Designing a nanobody against an Ada metal-binding domain protein

The target was a bacterial protein containing an Ada DNA repair metal-binding domain. All the structures and binding outcomes below came from computation, and none from measurement.

Target sequence: MIQHSEIERLALYSKLKNAEILFAGNQKLRIYGRLNCTSGKRMLKKNRVFFRNEAEALALQYRPCGHCMKSAYLKWKNATT

Starting nanobody: QVQLVESGGGSVQAGGSLRLSCAASGSIFSRYIMAWFRQAPGKGREGVAVIISEGMYGDAVKGRFTISQDNAKNTLYLQMNSLKPEDTAMYYCAALNYLKFLGGTSLPGAADYWGQGTQVTVSS

The predicted pose of the binder on its target:
Amino acid sequence: MIQHSEIERLALYSKLKNAEILFAGNQKLRIYGRLNCTSGKRMLKKNRVFFRNEAEALALQYRPCGHCMKSAYLKWKNATT
Amino acid sequence: QVQLVESGGGSVQAGGSLRLSCAASGSIFSRYIMAWFRQAPGKGREGVAVIISEGMYGDAVKGRFTISQDNAKNTLYLQMNSLKPEDTAMYYCAALNYLKFLGGTSLPGAADYWGQGTQVTVSS
Repeated sequence: MIQHSEIERLALYSKLKNAEILFAGNQKLRIYGRLNCTSGKRMLKKNRVFFRNEAEALALQYRPCGHCMKSAYLKWKNATT
Repeated sequence: QVQLVESGGGSVQAGGSLRLSCAASGSIFSRYIMAWFRQAPGKGREGVAVIISEGMYGDAVKGRFTISQDNAKNTLYLQMNSLKPEDTAMYYCAALNYLKFLGGTSLPGAADYWGQGTQVTVSS
């Protein structure tokens, strides 16, 4: 997991171009989503984190975003409610 | 009632491809993590691929196999490319309990439902 506030801008750009980061998350809410999620665009930089893949986010107990990952979110919701 | 029915198994030469399908009944895809397992003769069942939103793969098949699902058709797929004799096994569709999967239970131990299996045989 990489914190947005702690990574150099050029290093982040390189990782995005090379597909070394595939997901973003909110570390306060513990929600992960796709990099292009519009709900993630309103997130404060201090709360934004990046994941290499979905397995990393799930291992850190982040839940899927209900907007950009609706199918995965429903599985989570049905299991926890 | 939950039923998982695999199809698409068969015999193929090394380097060939097969596509497995798993038809599910009920609301399985909205409630469970779908997965493929395999069992070679004399061995235990091993996890091949798991999908929540993207595929997660065992090391032996990464880069060669692709798991996908079609929620409208209630069907799970496994595209198997560059097949090797070591891939010869009975292949099973499984529905994993979400909380057991996250809780670190063994991967087979997370499965609440299993299909009957479909045989894949890869000749050299």

Residues are numbered sequentially along each chain, not by an antibody scheme. The starting design sat on a largely helical surface. In CDR1, Ser30 made a backbone hydrogen bond to target Asn78. In CDR2, Ile52 rested against target Leu58 and Ala72, while Ser53 and Glu54 hydrogen-bonded to the target's own Glu54, bringing like charges close. Binder Glu54 also contacted target Phe23. In CDR3, Tyr98 lay against target Lys75, Trp76 and Ala79, and Leu102 against target Leu58. Changes were always made to the binder, on the best version so far, called the working design.

1. Changing tyrosine 32 to arginine and leucine 102 to phenylalanine was predicted to make binding much worse. Tyr32 had grazed target Lys75 and Leu102 had contacted target Leu58, but the variant could not be placed reliably. Charge repulsion from the arginine or crowding from the phenylalanine were both plausible, and the pairing left them unseparated.

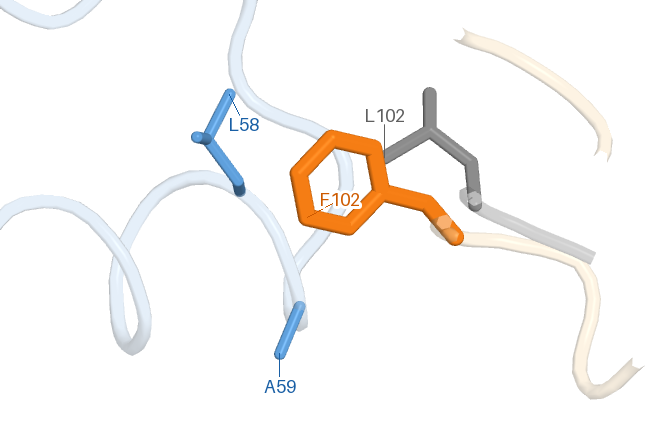
Leucine 102 to phenylalanine near target Leu58 and Ala59, with the old side chain gray, the new one orange and target residues blue. Only one of the repeated predictions is pictured each time, with dashes for its possible hydrogen bonds; the description keeps to bonds found in a majority of the models.

2. The tyrosine 98 to tryptophan variant probably bound worse, according to the model. Tyrosine had fitted against target Lys75, Trp76 and Ala79, whereas tryptophan gave no dependable arrangement. The larger ring may have been hard to accommodate in this sequence context.

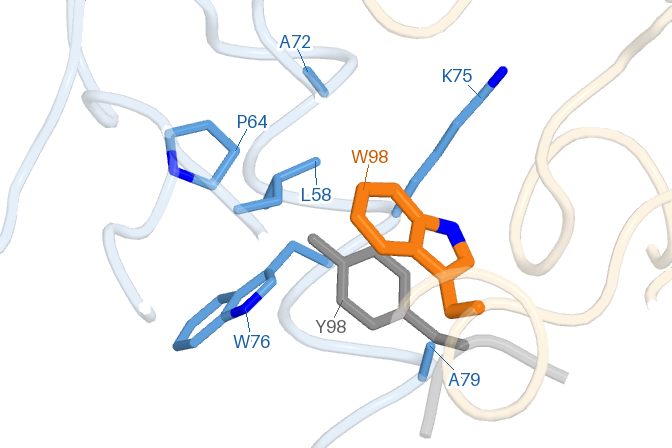
Tyrosine 98 to tryptophan, with target Leu58, Pro64, Ala72, Lys75, Trp76 and Ala79.

3. Carrying methionine 56 to leucine and tyrosine 98 to phenylalanine, the nanobody was predicted to bind much like the working design. Met56 had skimmed target Ala55 and Leu58, and leucine settled on Ala55. Phe98 kept target Lys75 and Trp76 but traded Ala79 for Leu58 and Pro64. Binder Leu99 gained contact with target Thr80, and Leu102 a backbone hydrogen bond to target Gln61. The tyrosine hydroxyl seemed dispensable.

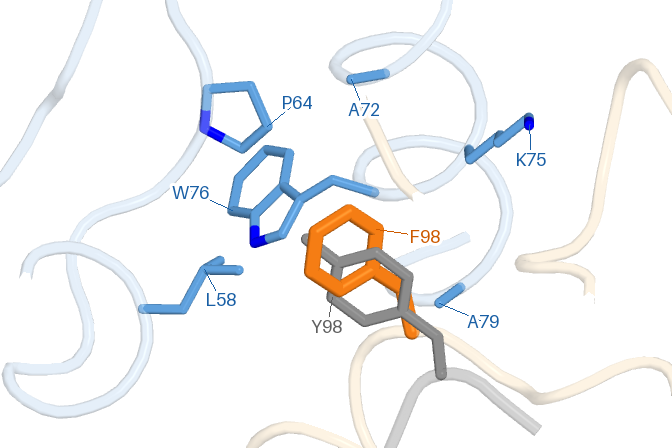
Tyrosine 98 to phenylalanine, with target Leu58, Pro64, Ala72, Lys75, Trp76 and Ala79.

4. Changing serine 30 to alanine and methionine 56 to isoleucine made no real difference to predicted binding. Position 30 lost its backbone hydrogen bond to target Asn78 and only brushed target Leu74 and Lys75. Ile56 leaned on target Ala55, Tyr98 exchanged target Ala79 for Pro64, and Leu99 reached target Thr80. Gains and losses may have balanced.

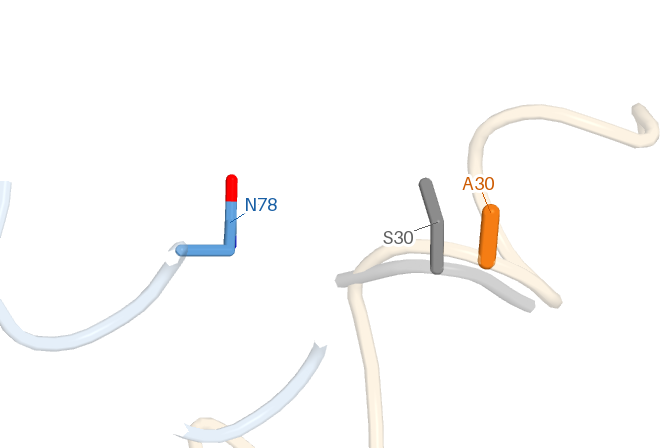
Serine 30 to alanine, with target Asn78.

5. The leucine 99 to glutamine variant was expected to bind worse. Leucine had only light contact with target Ala79 and Thr80, yet glutamine left the binding geometry uncertain. A polar amide probably suited these small, methyl-bearing neighbours less well than a hydrocarbon did.

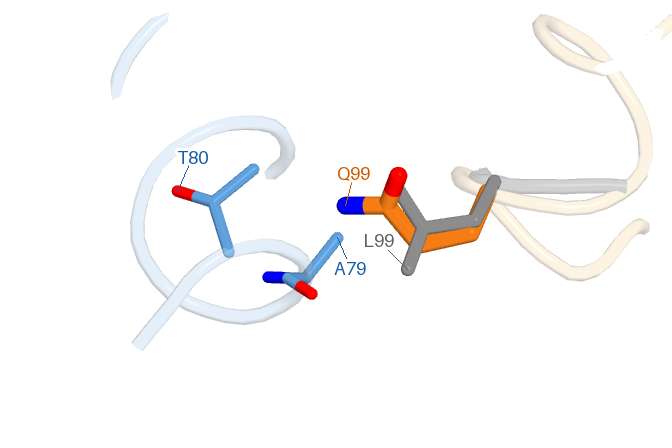
Leucine 99 to glutamine, overlaid on the earlier design's pose, with target Ala79 and Thr80.

6. With tyrosine 98 changed to glutamine, the computed binding was about that of the working design. Glutamine kept target Ala79 but gave up Lys75 and Trp76. The contacts did not explain why this cost so little, but a ring was apparently not essential in this background.

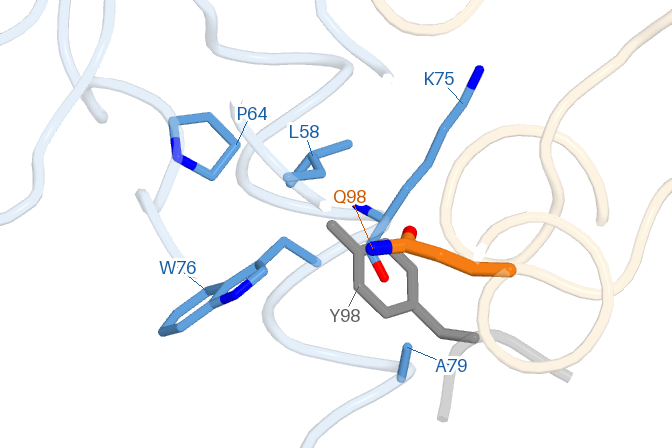
Tyrosine 98 to glutamine, with target Leu58, Pro64, Lys75, Trp76 and Ala79.

7. Changing tyrosine 98 to lysine made the nanobody bind far worse in the prediction, and no trustworthy complex emerged. Tyrosine had lain against target Lys75 and Trp76. Since neutral glutamine was tolerated, the likely problem was a positive charge in a largely nonpolar site beside another lysine.

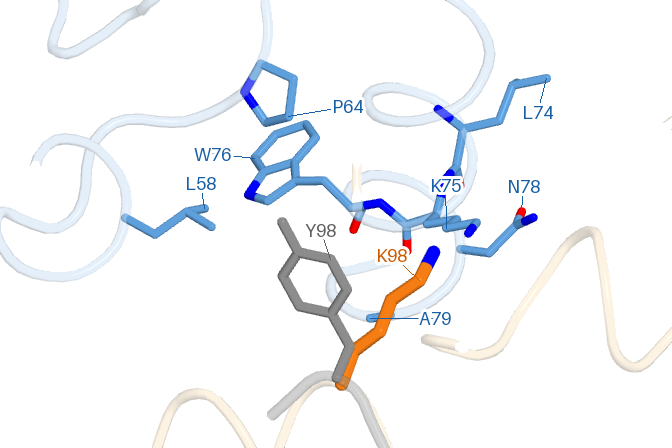
Tyrosine 98 to lysine, overlaid on the earlier design's pose, with target Leu58, Pro64, Lys75, Trp76 and Ala79.

8. The variant combining serine 53 to glutamine with tyrosine 98 to tryptophan was predicted to bind far worse. Neither the hydrogen bonds from position 53 to target Glu54 nor the packing at 98 could be confirmed. The drop exceeded that for tryptophan alone, suggesting that the longer side chain at 53 added a problem.

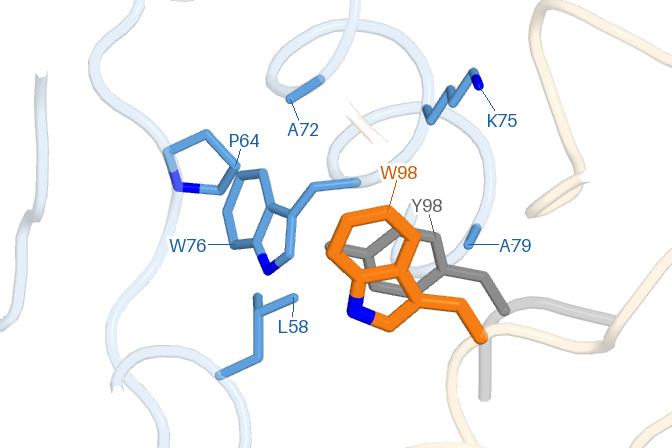
Tyrosine 98 to tryptophan, with target Leu58, Pro64, Ala72, Lys75, Trp76 and Ala79.

9. Carrying serine 53 to lysine and tyrosine 98 to aspartate, the nanobody was modelled as a much weaker binder. Lys53 might have paired with target Glu54, which serine had hydrogen-bonded, and Asp98 with target Lys75, which tyrosine had contacted. No reliable complex supported either pairing. Bulk at 53 or a buried charge at 98 could have been responsible.

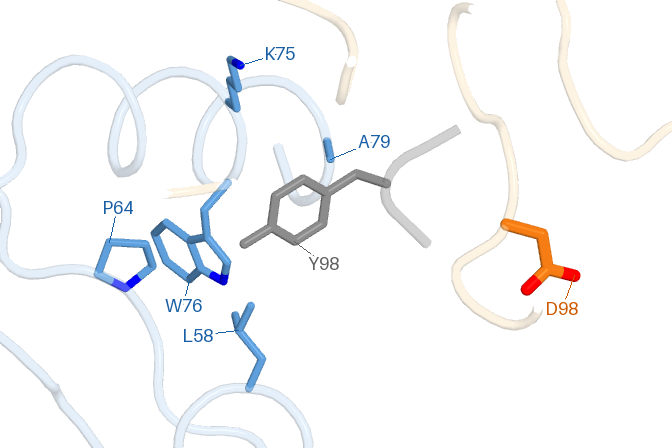
Tyrosine 98 to aspartate, overlaid on the earlier design's pose, with target Leu58, Pro64, Lys75, Trp76 and Ala79.

10. Changing arginine 31 to asparagine left predicted binding about the same. Arginine had hardly reached target Asn78, whereas asparagine lay against it and made a backbone hydrogen bond. Met56, Tyr98 and Leu99 picked up target Leu58, Pro64 and Thr80 respectively, while Tyr98 lost target Ala79. These added contacts brought no evident benefit.

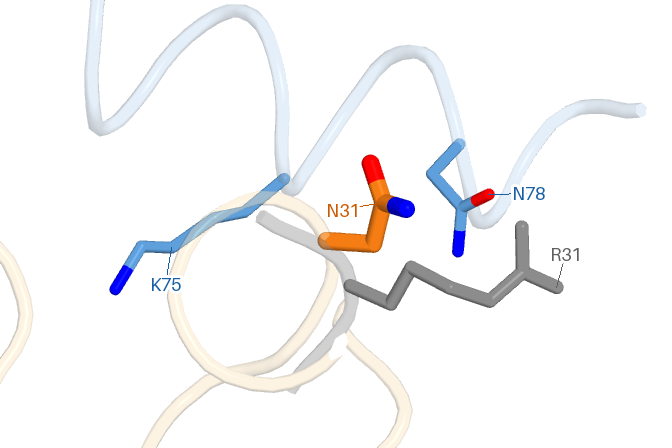
Arginine 31 to asparagine, with target Lys75 and Asn78.

11. The variant with phenylalanine 29 to serine and arginine 31 to alanine was expected to bind about equally well. Ser29 replaced a glancing contact with target Lys75 by a backbone hydrogen bond, position 31 drifted from the edge of target Asn78 to that of Lys75, and Met56 met target Asn53. Neither large CDR1 side chain seemed necessary.

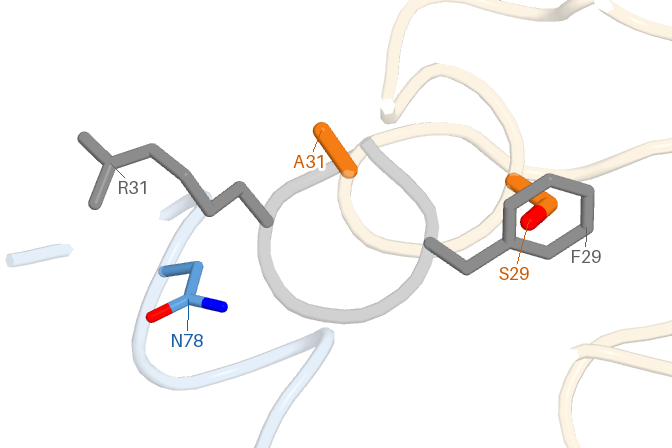
Phenylalanine 29 to serine and arginine 31 to alanine, with target Asn78.

12. With isoleucine 51 changed to valine, the nanobody was predicted to bind no differently from the working design. Both residues had only marginal contact with target Lys75, so a lost methylene probably mattered little. Gln69 in the binder's framework gained a hydrogen bond to that lysine, without apparent advantage.

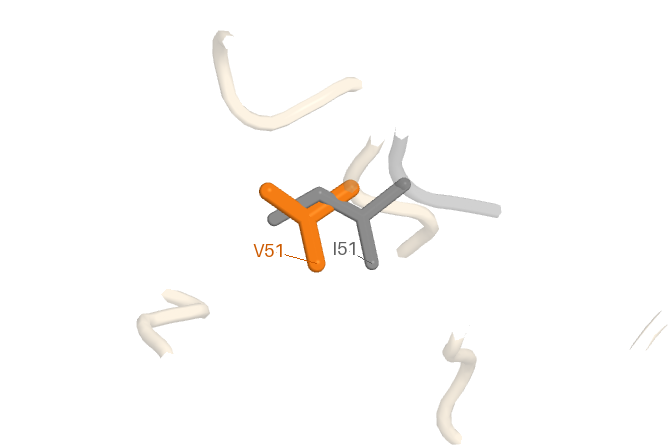
Isoleucine 51 to valine, with no target residue near enough to draw.

13. Changing serine 53 to alanine improved predicted binding, and this became the working design. The side-chain hydrogen bond to target Glu54 disappeared, but the backbone one remained, joined by another to target Arg34 and by packing against target Met69. Binder Gln69 hydrogen-bonded to target Ser71 and Lys75. A small nonpolar side chain probably let the loop seat better than a hydroxyl did.

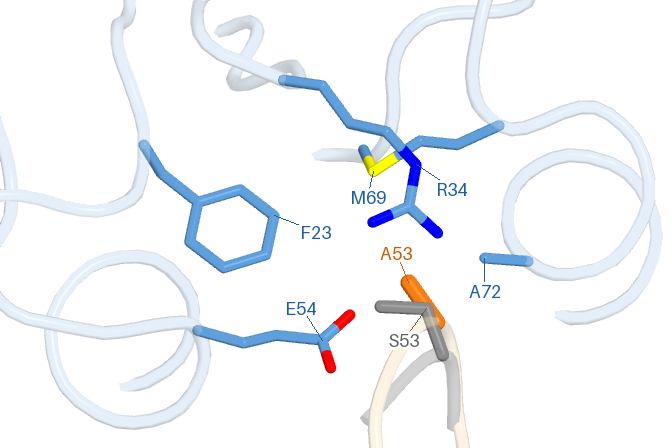
Serine 53 to alanine, with target Phe23, Arg34, Glu54, Met69 and Ala72.

14. The methionine 56 to arginine variant was predicted to bind far worse and had no convincing placement. Methionine had sat lightly against target Glu54 and Ala55. Despite the nearby acid, this spot seemed to prefer a nonpolar residue, consistent with the earlier tolerance of leucine and isoleucine.

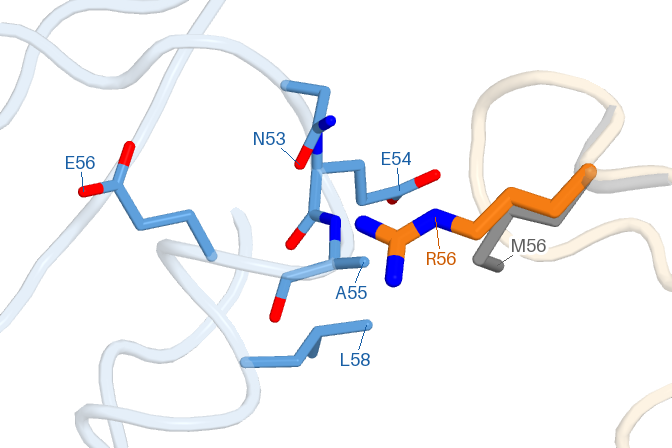
Methionine 56 to arginine, overlaid on the earlier design's pose, with target Asn53, Glu54, Ala55, Glu56 and Leu58.

15. Carrying tyrosine 98 to tryptophan, now alongside Ala53, the nanobody was modelled as a stronger binder and became the working design. The indole kept target Lys75 and Trp76, released Ala79, and spread across Leu58, Pro64 and Ala72. Ile52 moved from target Ala72 to Leu58, Ala53 moved from target Met69 to Phe23, and Arg31 took over the backbone hydrogen bond to target Asn78 from Ser30. Only position 53 distinguished this from design 2, so alanine presumably allowed a seating that made room for the larger ring.

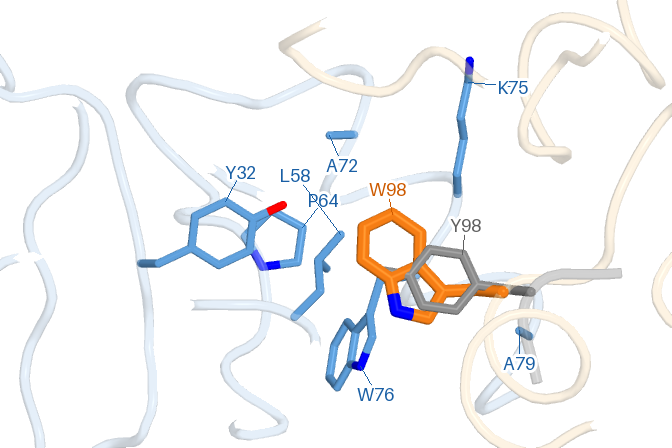
Tyrosine 98 to tryptophan, with target Tyr32, Leu58, Pro64, Ala72, Lys75, Trp76 and Ala79.

16. Changing phenylalanine 29 to tyrosine left computed binding essentially unaltered. Either ring only grazed target Lys75, and the added hydroxyl found no partner on the target, as might be expected at the rim of an interface.

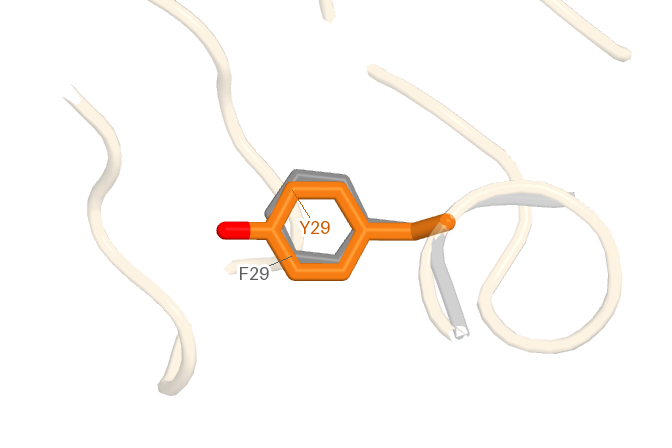
Phenylalanine 29 to tyrosine, with no target residue near enough to draw.

17. The phenylalanine 29 to aspartate variant was expected to bind far worse, and its position on the target was unresolved. Losing the faint contact with target Lys75 hardly explained this. Because serine and tyrosine had been tolerated, the charge may have disturbed CDR1 itself.

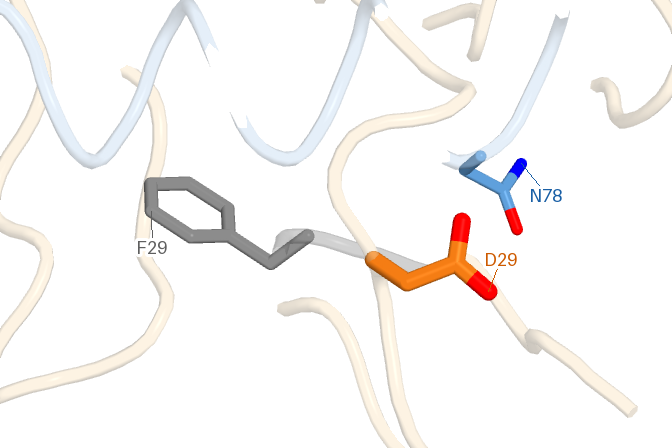
Phenylalanine 29 to aspartate, overlaid on the earlier design's pose, with target Asn78.

18. With tryptophan 98 changed to isoleucine, the nanobody was predicted to be much weaker than the working design, and no credible complex was found. Tryptophan had spanned target Leu58, Pro64, Ala72, Lys75 and Trp76. A short, branched side chain probably could not cover that surface, so hydrophobicity alone seemed insufficient.

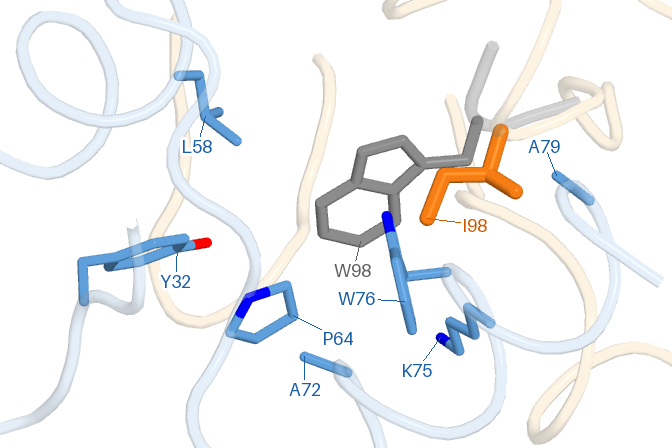
Tryptophan 98 to isoleucine, overlaid on the earlier design's pose, with target Leu58, Pro64, Ala72, Lys75 and Trp76.

19. Changing asparagine 97 to aspartate and leucine 102 to valine strengthened predicted binding, and both changes were kept. Position 97 remained at the fringe of target Ala79, while Val102 largely withdrew from target Leu58, which leucine had pressed against. These contacts did not account for the gain, and neither change could be credited alone.

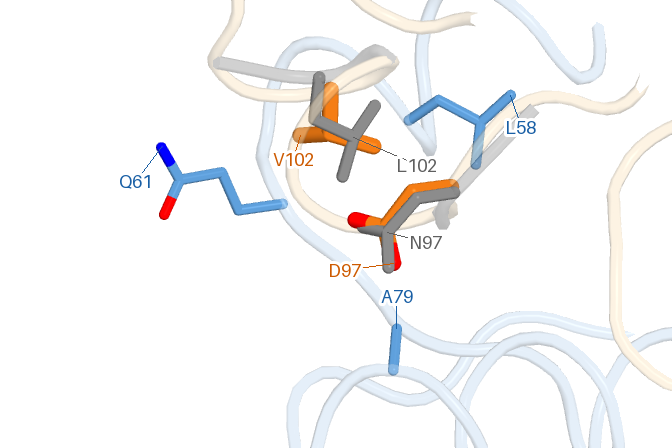
Asparagine 97 to aspartate and leucine 102 to valine, with target Leu58, Gln61 and Ala79.

Design 19 was the best overall. It carried Ala53, Asp97, Trp98 and Val102, had a confidently modelled interface, and was predicted to bind far better than the starting design.

Final sequence: QVQLVESGGGSVQAGGSLRLSCAASGSIFSRYIMAWFRQAPGKGREGVAVIIAEGMYGDAVKGRFTISQDNAKNTLYLQMNSLKPEDTAMYYCAALDWLKFVGGTSLPGAADYWGQGTQVTVSS

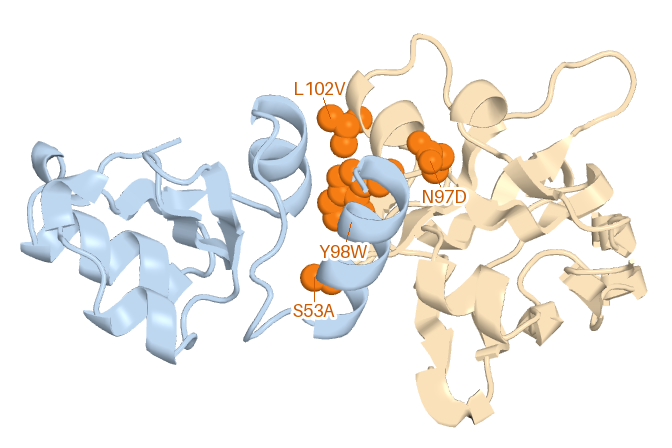
The final complex, with the target pale blue, the binder pale orange and side chains that differ from the start as orange spheres.

The predictions favored a binder anchored through CDR2 and CDR3. Position 98 did best as a broad aromatic ring covering target Leu58, Pro64, Ala72, Lys75 and Trp76, but tryptophan helped only with alanine at 53. That small residue lay against target Phe23 and, like neighbouring binder Glu54, made a backbone hydrogen bond to target Glu54. Nonpolar side chains suited the surrounding positions: Ile52 against target Glu54 and Leu58, Met56 against target Ala55 and Leu58, and Leu99 against target Ala79 and Thr80. CDR1 supplied backbone hydrogen bonds, from Arg31 to target Asn78 and from Tyr32 to target Lys75, and accepted several neutral replacements at 29 to 31. Asp97 and Val102 were favored as a pair.

The predictions disfavored aspartate at 29, arginine at 56, lysine or isoleucine at 98, and glutamine at 99. Long side chains at 53 were also suspect, though tested only in combination. An opposite charge nearby on the target was not, by itself, a good reason to put a charge on the binder.